The target is a DinB family protein from Saccharibacillus.

Target sequence: MGEREQRLHEYGRWIETMRALERKRESFWDRALGEGKWTLREMVAHIVEWDCHFYGNAVKKTAEGQATTLKRQNVDLFNAKASAAGLMLSGAELASRAVAVRELLMRTVGGMPDETYQRIAVQPDGLTFQPESFLRDSIRHDRHHLEQLRTLGRL

Starting binder sequence: SDEDERNSLRRYFKDSDADADESADELIRELERDIYALEQADDAGEIEALEDEIMIKLVKLLRKYRRNPGQPEKVEELREMIRKLLLELAAV

Predicted complex (target, then binder):
């Protein structure tokens, strides 16, 4: 199995986790992941909103041969808006969205030519995007949050 | 650092899941000031900036009340405030 295929397999573990969480009660979704940490709902909403942002502005654009349109974000504001948006959704709805956007990311990155997968794009404002490092860093970020989830006693 | 700035993904994933140091009382006082300023604002840019700040503080406050589960009525009140603000932001 090639390096990209191995990473996509690991990246897809997020989907398995979301499917397992889909049936949990709303009270489970509102439990904090630790002292002073986000709730499960907030953590999942955070990843969903960043996945959507990167899909629409970078991954899809790159696969279509278009320039990326990433925007510099006030990270605290972006994450607060993600938390707030999660409050408008049930856990099941949020899990469903998490699965849908992650599947789009995986199919799109998996379908790229090797040259595209490895190419570093640079926007005029200096922001960069590379599918290879995006996948690697997203897996590491997922692991961080999935480790927090273990404090809730189920995965 | 310079590596973090060049790696746009790391910029977005850095430590934003930690709780704030502000007390609930301090957040409430700040929210009251921001809401009063919002009521007086008539510039679209100023309004948007205040709404953004209010959203951040409401979410921080909600997180603190969830950490102290003996206040479910406060949690529900804050959820409703956040819901209303999200609808106002979406209407723009």
């Amino acid at each position: 199995m090639g390096e990209r295929e191995q990473r996509l397999h690991e990246y897809g573990r997020w989907i398995e986790t979301m499917r397992a969480l889909e049936r949990k009660r709303e009270s489970f979704w509102d439990r904090a992941l630790g002292e002073g940490k986000w709730t499960l709902r907030e953590m999942v909403a955070h990843i969903v909103e960043w996945d959507c942002h990167f899909y629409g502005n970078a991954v899809k654009k790159t696969a279509e041969g278009q320039a990326t349109t990433l925007k510099r974000q006030n990270v605290d504001l972006f994450n607060a808006k993600a938390s707030a948006a999660g409050l408008m959704l049930s856990g099941a709805e949020l899990a469903s969205r998490a699965v849908a956007v992650r599947e789009l990311l995986m199919r799109t990155v998996g379908g790229m030519p090797d040259e595209t997968y490895q190419r570093i794009a640079v926007q005029p404002d200096g922001l960069t995007f590379q599918p290879e490092s995006f996948l690697r860093d997203s897996i590491r970020h997922d692991r961080h949050h999935l480790e927090q989830l273990r404090t809730l006693g189920r995965l | 650092s310079d590596e973090d700035e060049r790696n746009s993904l790391r910029r977005y994933f850095k430590d934003s899941d930690a709780d704030a140091d502000e007390s609930a009382d301090e957040l409430i006082r700040e929210l009251e000031r921001d809401i009063y300023a919002l009521e007086q604002a008539d510039d679209a840019g100023e309004i948007e900036a205040l709404e953004d700040e209010i959203m951040i503080k409401l979410v921080k406050l909600l997180r603190k009340y969830r950490r102290n589960p003996g206040q479910p009525e406060k949690v529900e009140e804050l959820r409703e405030m956040i819901r209303k603000l999200l609808l106002e932001l979406a209407a723009v």

All structures and binding effects here are model predictions, so experiments could tell a different story.

## Position 59

Q: The starting binder has no reliable placement on the target, so its contacts are unknown. What does phenylalanine in place of Val59, in helix 3, do?

A: Predicted affinity rises, and this becomes the working design. Phe59 rests against target Ala80, Ser83, Ala84 and Leu87. The small side chains there probably leave room for a broad ring.

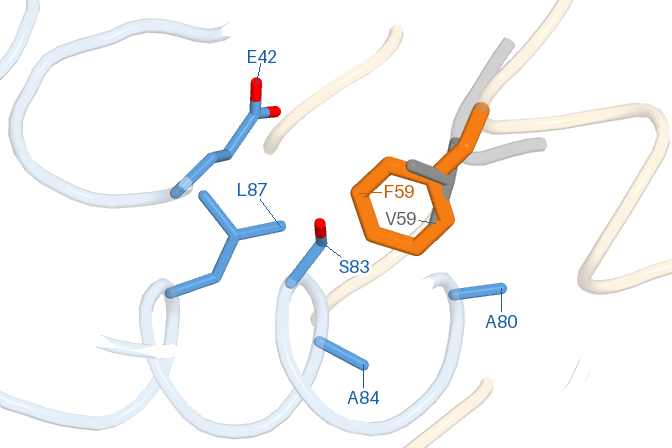
Phenylalanine (orange) in place of Val59 (gray), with target Ala80, Ser83, Ala84 and Leu87 in blue. In every panel, a dashed line is a polar contact in that particular model; the text follows the consensus of the predictions, so the two can differ.

## Position 12

Q: Binder Tyr12, in helix 1, lies against target Trp50 and Phe54. What happens with arginine in its place?

A: The design is less likely to bind, by the model, so tyrosine stays. The binder loses its well-defined position, perhaps because a charged, flexible chain suits this aromatic patch poorly.

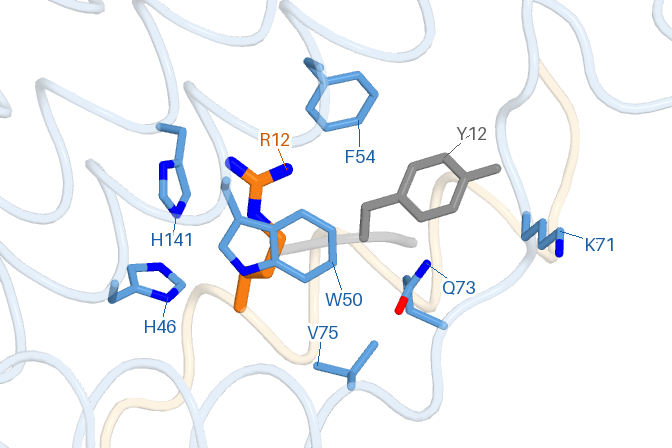
Arginine in place of Tyr12, overlaid on the earlier pose, with target Trp50, Phe54 and His141.

## Position 63

Q: Binder Arg63, in helix 3, only grazes target Gly36 and Trp38. Does glutamate in its place matter?

A: Yes, it is expected to reduce affinity, and Arg63 remains. No dependable pose emerges, suggesting that charge matters more here than the light contacts imply.

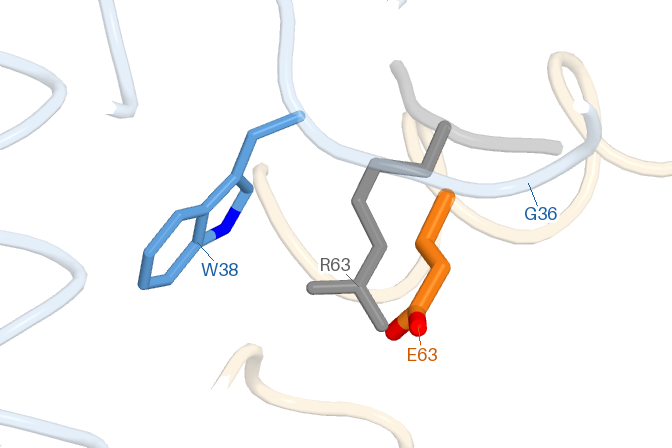
Glutamate in place of Arg63, with target Gly36 and Trp38.

## Position 67

Q: What about tyrosine in place of Arg67, a binder loop residue touching target Gly36?

A: Predicted affinity is about the same, so arginine stays. Tyrosine meets target Gly34 and Glu35, while contacts gained and lost elsewhere may cancel out.

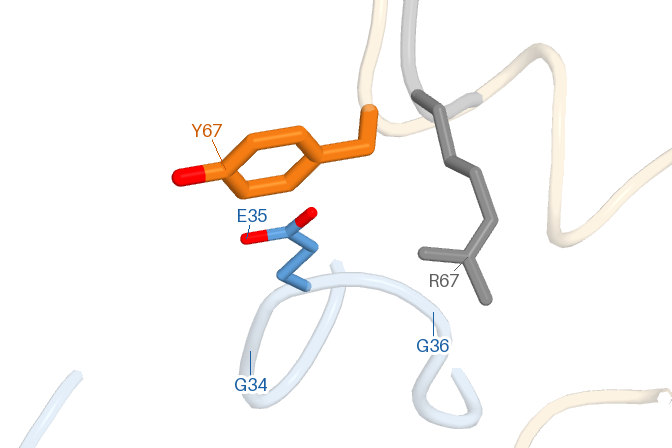
Tyrosine in place of Arg67, with target Gly34, Glu35 and Gly36.

## Position 56

Q: Binder Ile56, in helix 3, leans on target Leu77. How does tyrosine fare in its place?

A: This design is expected to be a much weaker binder and is dropped. The model cannot place it with confidence, possibly because the ring is too bulky for the space.

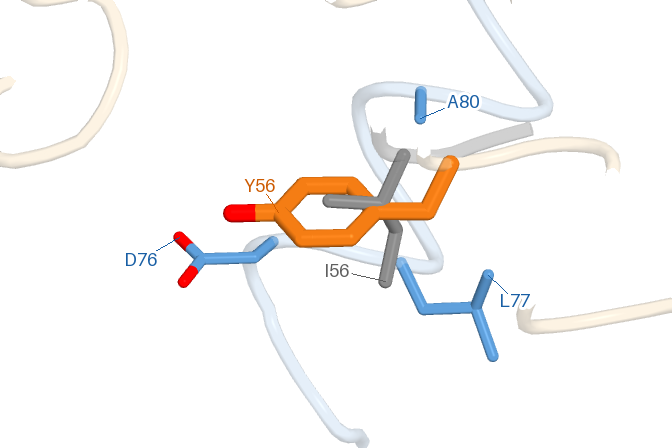
Tyrosine in place of Ile56, with target Asp76, Leu77 and Ala80.

## Position 63 again

Q: What does neutral glutamine do in place of Arg63, which brushes target Gly36 and Trp38?

A: Predicted affinity falls, and arginine is retained. Glutamine skims those residues and target Lys37, while binder Phe59 and Arg83 lose contacts with target Leu87. Both replacements here remove a positive charge, a plausible shared cause.

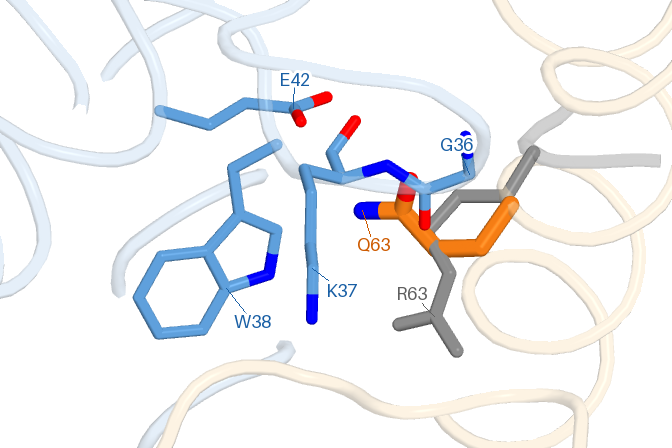
Glutamine in place of Arg63, with target Gly36, Lys37, Trp38 and Glu42.

## Position 16

Q: Binder Ser16 sits in a loop against target Trp38. What follows from aspartate in its place?

A: The replacement is expected to enhance affinity and joins the working design. Asp16 touches target Lys37 and Trp38 and hydrogen-bonds to the latter's backbone, probably anchoring the loop. Binder Met55 also reaches target Lys81.

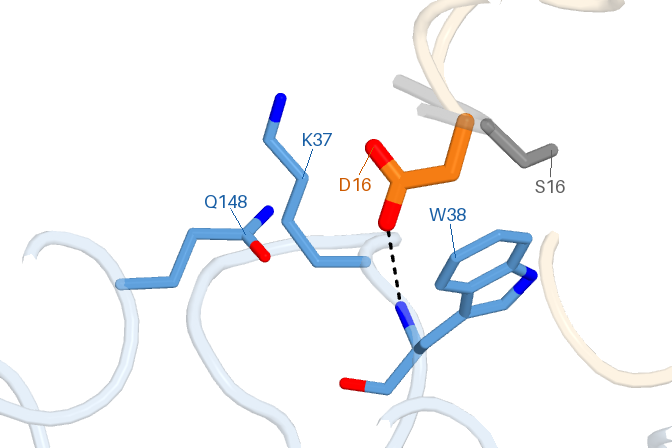
Aspartate in place of Ser16, with target Lys37, Trp38 and Gln148.

## Position 55

Q: In helix 3, binder Met55 contacts target Ala80 and Lys81. How does leucine do in its place?

A: The design is more likely to bind, by the model, and is carried forward. Leucine keeps both contacts and adds target Ala84. Its branched, less flexible shape may fit more snugly.

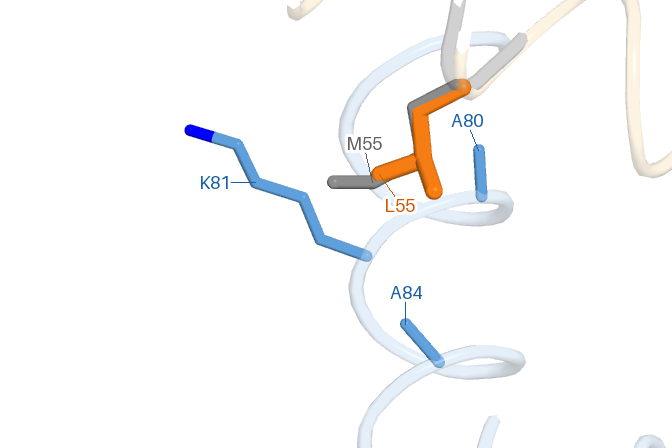
Leucine in place of Met55, with target Ala80, Lys81 and Ala84.

## Position 17

Q: What comes of asparagine in place of Asp17, a binder loop residue resting on target Lys37?

A: Predicted affinity hardly moves, and aspartate stays. Asparagine touches target Trp38 and hydrogen-bonds to target Gln148, while binder Asp16 bonds to target His46. Losing the charge, and binder Leu55's contact with target Ala84, may offset these gains.

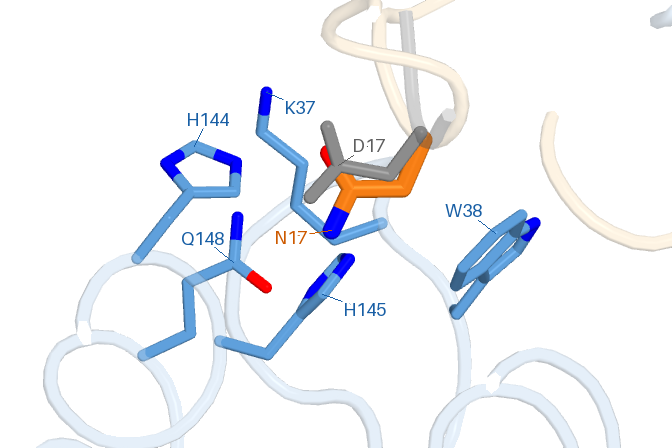
Asparagine in place of Asp17, with target Lys37, Trp38 and Gln148.

## Position 56 again

Q: Binder Ile56 now touches target Asp76 and Leu77. What if valine takes its place?

A: The model predicts similar affinity, so the working design stands. Valine holds both contacts, and binder Asp15 and Asp16 gain hydrogen bonds. The site seems to tolerate trimming better than added bulk.

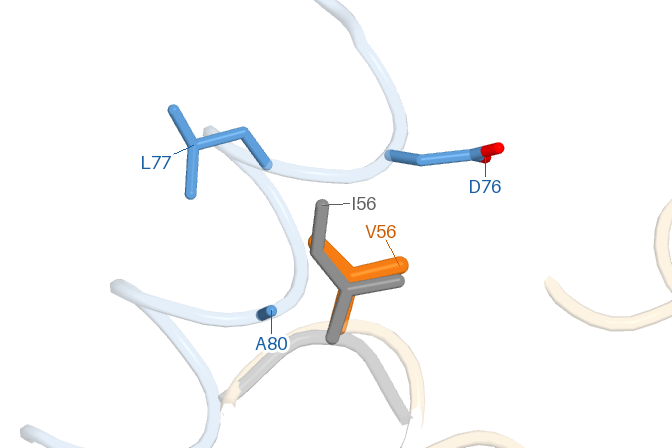
Valine in place of Ile56, with target Asp76, Leu77 and Ala80.

## Position 86

Q: Binder Leu86, in helix 4, sits against target Ala84 and Met88. What does glutamine do in its place?

A: Predicted affinity falls sharply, so leucine stays. Glutamine merely brushes target Lys81, and binder Arg83 loses touch with target Leu87. A polar amide is probably a poor cover for this greasy patch.

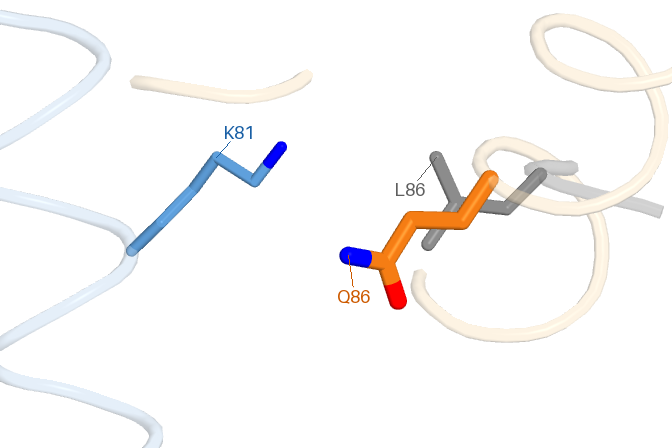
Glutamine in place of Leu86, with target Lys81 and the earlier binder overlaid on the new pose.

## Position 13

Q: In helix 1, binder Phe13 meets target Asp137 and His141. How about arginine in its place?

A: Expected affinity is essentially unchanged, and phenylalanine remains. Arg13 lies against target Arg140, bringing like charges together, and binder Leu55 loses target Ala84. New contacts from binder Glu5, Arg6 and Ser8 may compensate.

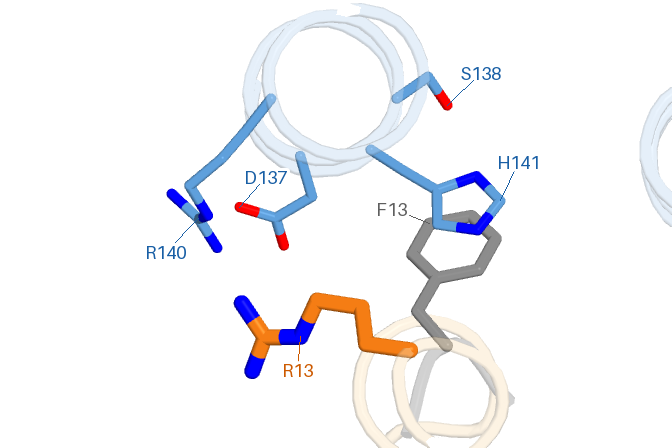
Arginine in place of Phe13, with target Asp137, Arg140 and His141.

## Position 52

Q: What happens with asparagine in place of Asp52, which touches target Leu77 from binder helix 3?

A: The result is expected to be a stronger binder and becomes the working design. The contact is unchanged, so it does not explain the gain.

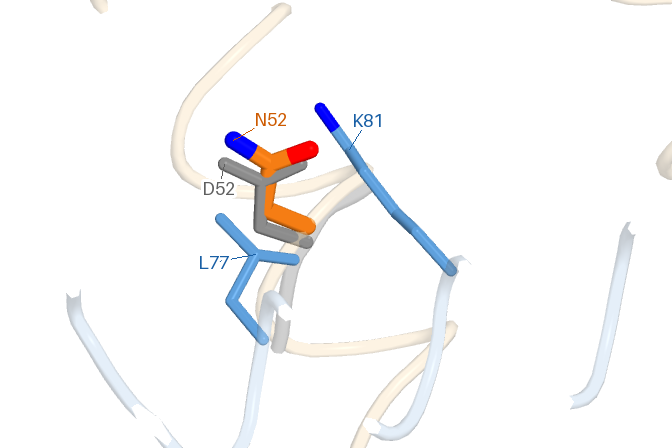
Asparagine in place of Asp52, with target Leu77 and Lys81.

## Positions 10 and 83

Q: Binder Arg10, in helix 1, lies near target Arg140, and binder Arg83, in helix 4, touches target Leu87. What about asparagine in place of Arg10 together with lysine in place of Arg83?

A: Predicted affinity rises, and both are kept. Asn10 makes no lasting contact, while Lys83 still touches target Leu87, now joined by binder Phe59. Binder Arg66 gains a hydrogen bond to target Lys37's backbone. Reduced charge repulsion may help, but neither replacement can be credited alone.

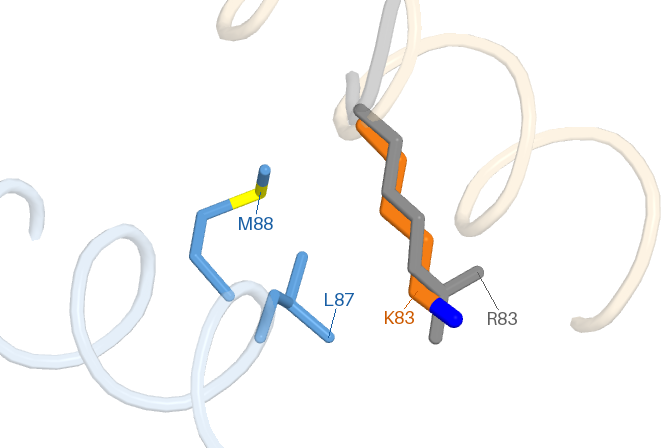
Lysine in place of Arg83, with target Leu87 and Met88.

## Positions 17 and 67

Q: Binder Asp17 now forms a salt bridge with target Lys37, touches target Trp38 and His145, and hydrogen-bonds to target Gln148. Binder Arg67 forms a salt bridge with target Glu35. What do asparagine in place of Asp17 and alanine in place of Arg67 do together?

A: They are expected to reduce affinity, and neither is kept. The binder shifts, both positions make only glancing contact, and binder Asp16 loses hydrogen bonds to target His141 and His145. Removing both salt bridges may loosen the loops, though the two effects cannot be separated.

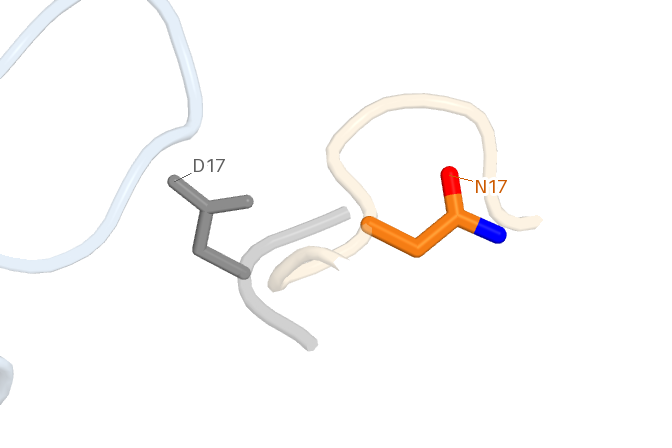
Asparagine in place of Asp17, with the earlier binder overlaid on the new pose and no target residue near enough to draw.

## Position 13 again

Q: Binder Phe13 now rests on target Trp50 and His141. How does proline fare in its place?

A: By the model, binding is less likely, so phenylalanine stays. Proline touches target Trp50 and Val75 in a shifted pose, and binder Leu9 loses target Phe54, Phe134 and Asp137. Since arginine was tolerated, helix distortion is a likelier cause than losing the ring.

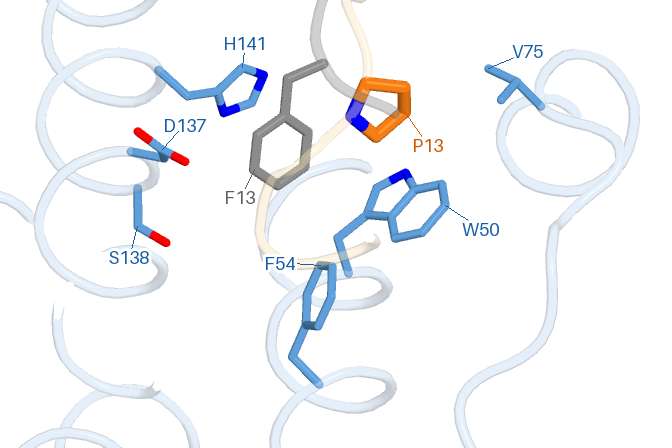
Proline in place of Phe13, with target Trp50, Val75 and His141.

## Position 9

Q: What about proline in place of Leu9, which meets target Phe54, Phe134 and Asp137 from binder helix 1?

A: Predicted affinity falls steeply, and leucine is retained. Proline only grazes target Phe54, and binder Tyr12 and Asp16 lose contacts too. It probably both removes hydrophobic packing and disturbs the helix.

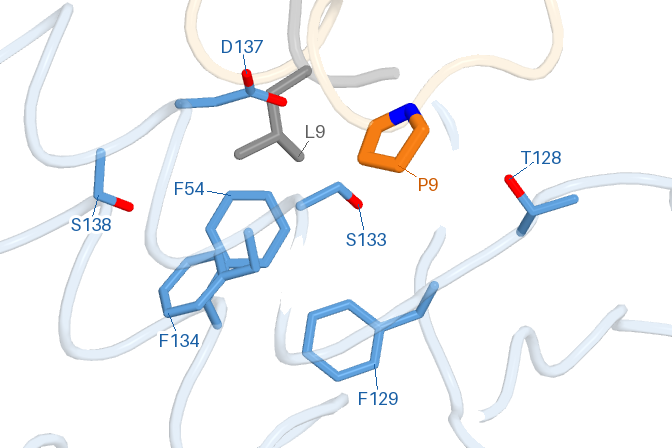
Proline in place of Leu9, with target Phe54, Phe134 and Asp137.

## Position 12 again

Q: Binder Tyr12 now touches target Trp50, Phe54 and Gln73. What does arginine in its place do in this setting?

A: It is again expected to give a weaker binder, so tyrosine stays. Arginine reaches target Trp50, Phe54 and His141 and hydrogen-bonds to target Ser138. However, the pose moves, and contacts lost by binder Phe13, Asp16 and Asp17 may outweigh the gains.

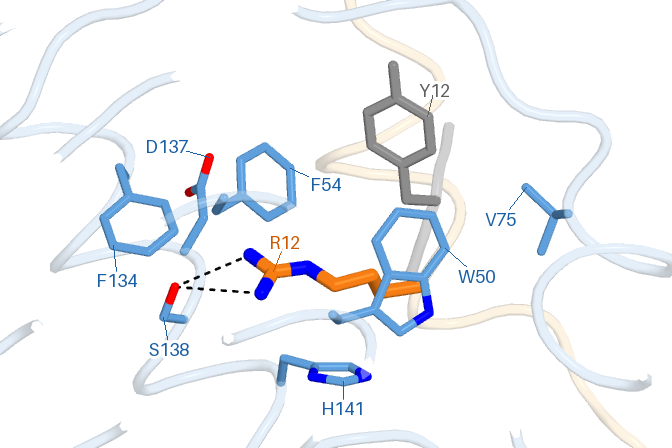
Arginine in place of Tyr12, with target Trp50, Phe54, Ser138 and His141.

## What this target wants

The best design carries the new residues Asn10, Asp16, Asn52, Leu55, Phe59 and Lys83. It has a confidently modelled interface and is expected to be a far stronger binder than the start.

Final binder sequence: SDEDERNSLNRYFKDDDADADESADELIRELERDIYALEQADDAGEIEALENEILIKLFKLLRKYRRNPGQPEKVEELREMIKKLLLELAAV

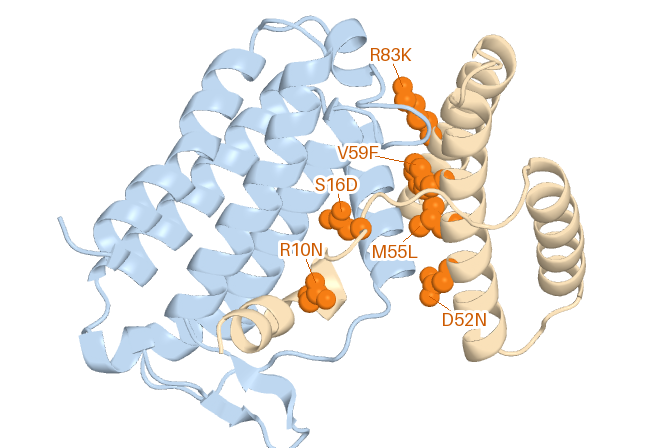
The final complex, with the target pale blue, the binder pale orange and the changed side chains as orange spheres.

The predictions favor covering two hydrophobic patches. Binder Leu9, Tyr12 and Phe13 gather around target Trp50 and Phe54, with tyrosine preferred to arginine at position 12 and more latitude at 13. Along the target helix from Asp76 to Met88, the model favors an aromatic ring at binder position 59, leucines at 55 and 86, a compact branched residue at 56, and asparagine over aspartate at 52.

Polar contacts complete the predicted interface. Binder Asp16 hydrogen-bonds to target His141 and His145, and binder Asp17 pairs with target Lys37. Binder Arg63 bonds to the backbone of target Gly36, while binder Arg66, Arg67 and Arg79 pair with target Glu42, Glu35 and Asp30, respectively.

The predictions argue against proline in binder helix 1, a bulky ring at 56, a polar side chain at 86, removing the positive charge at 63, and giving up the salt bridges at 17 and 67 together.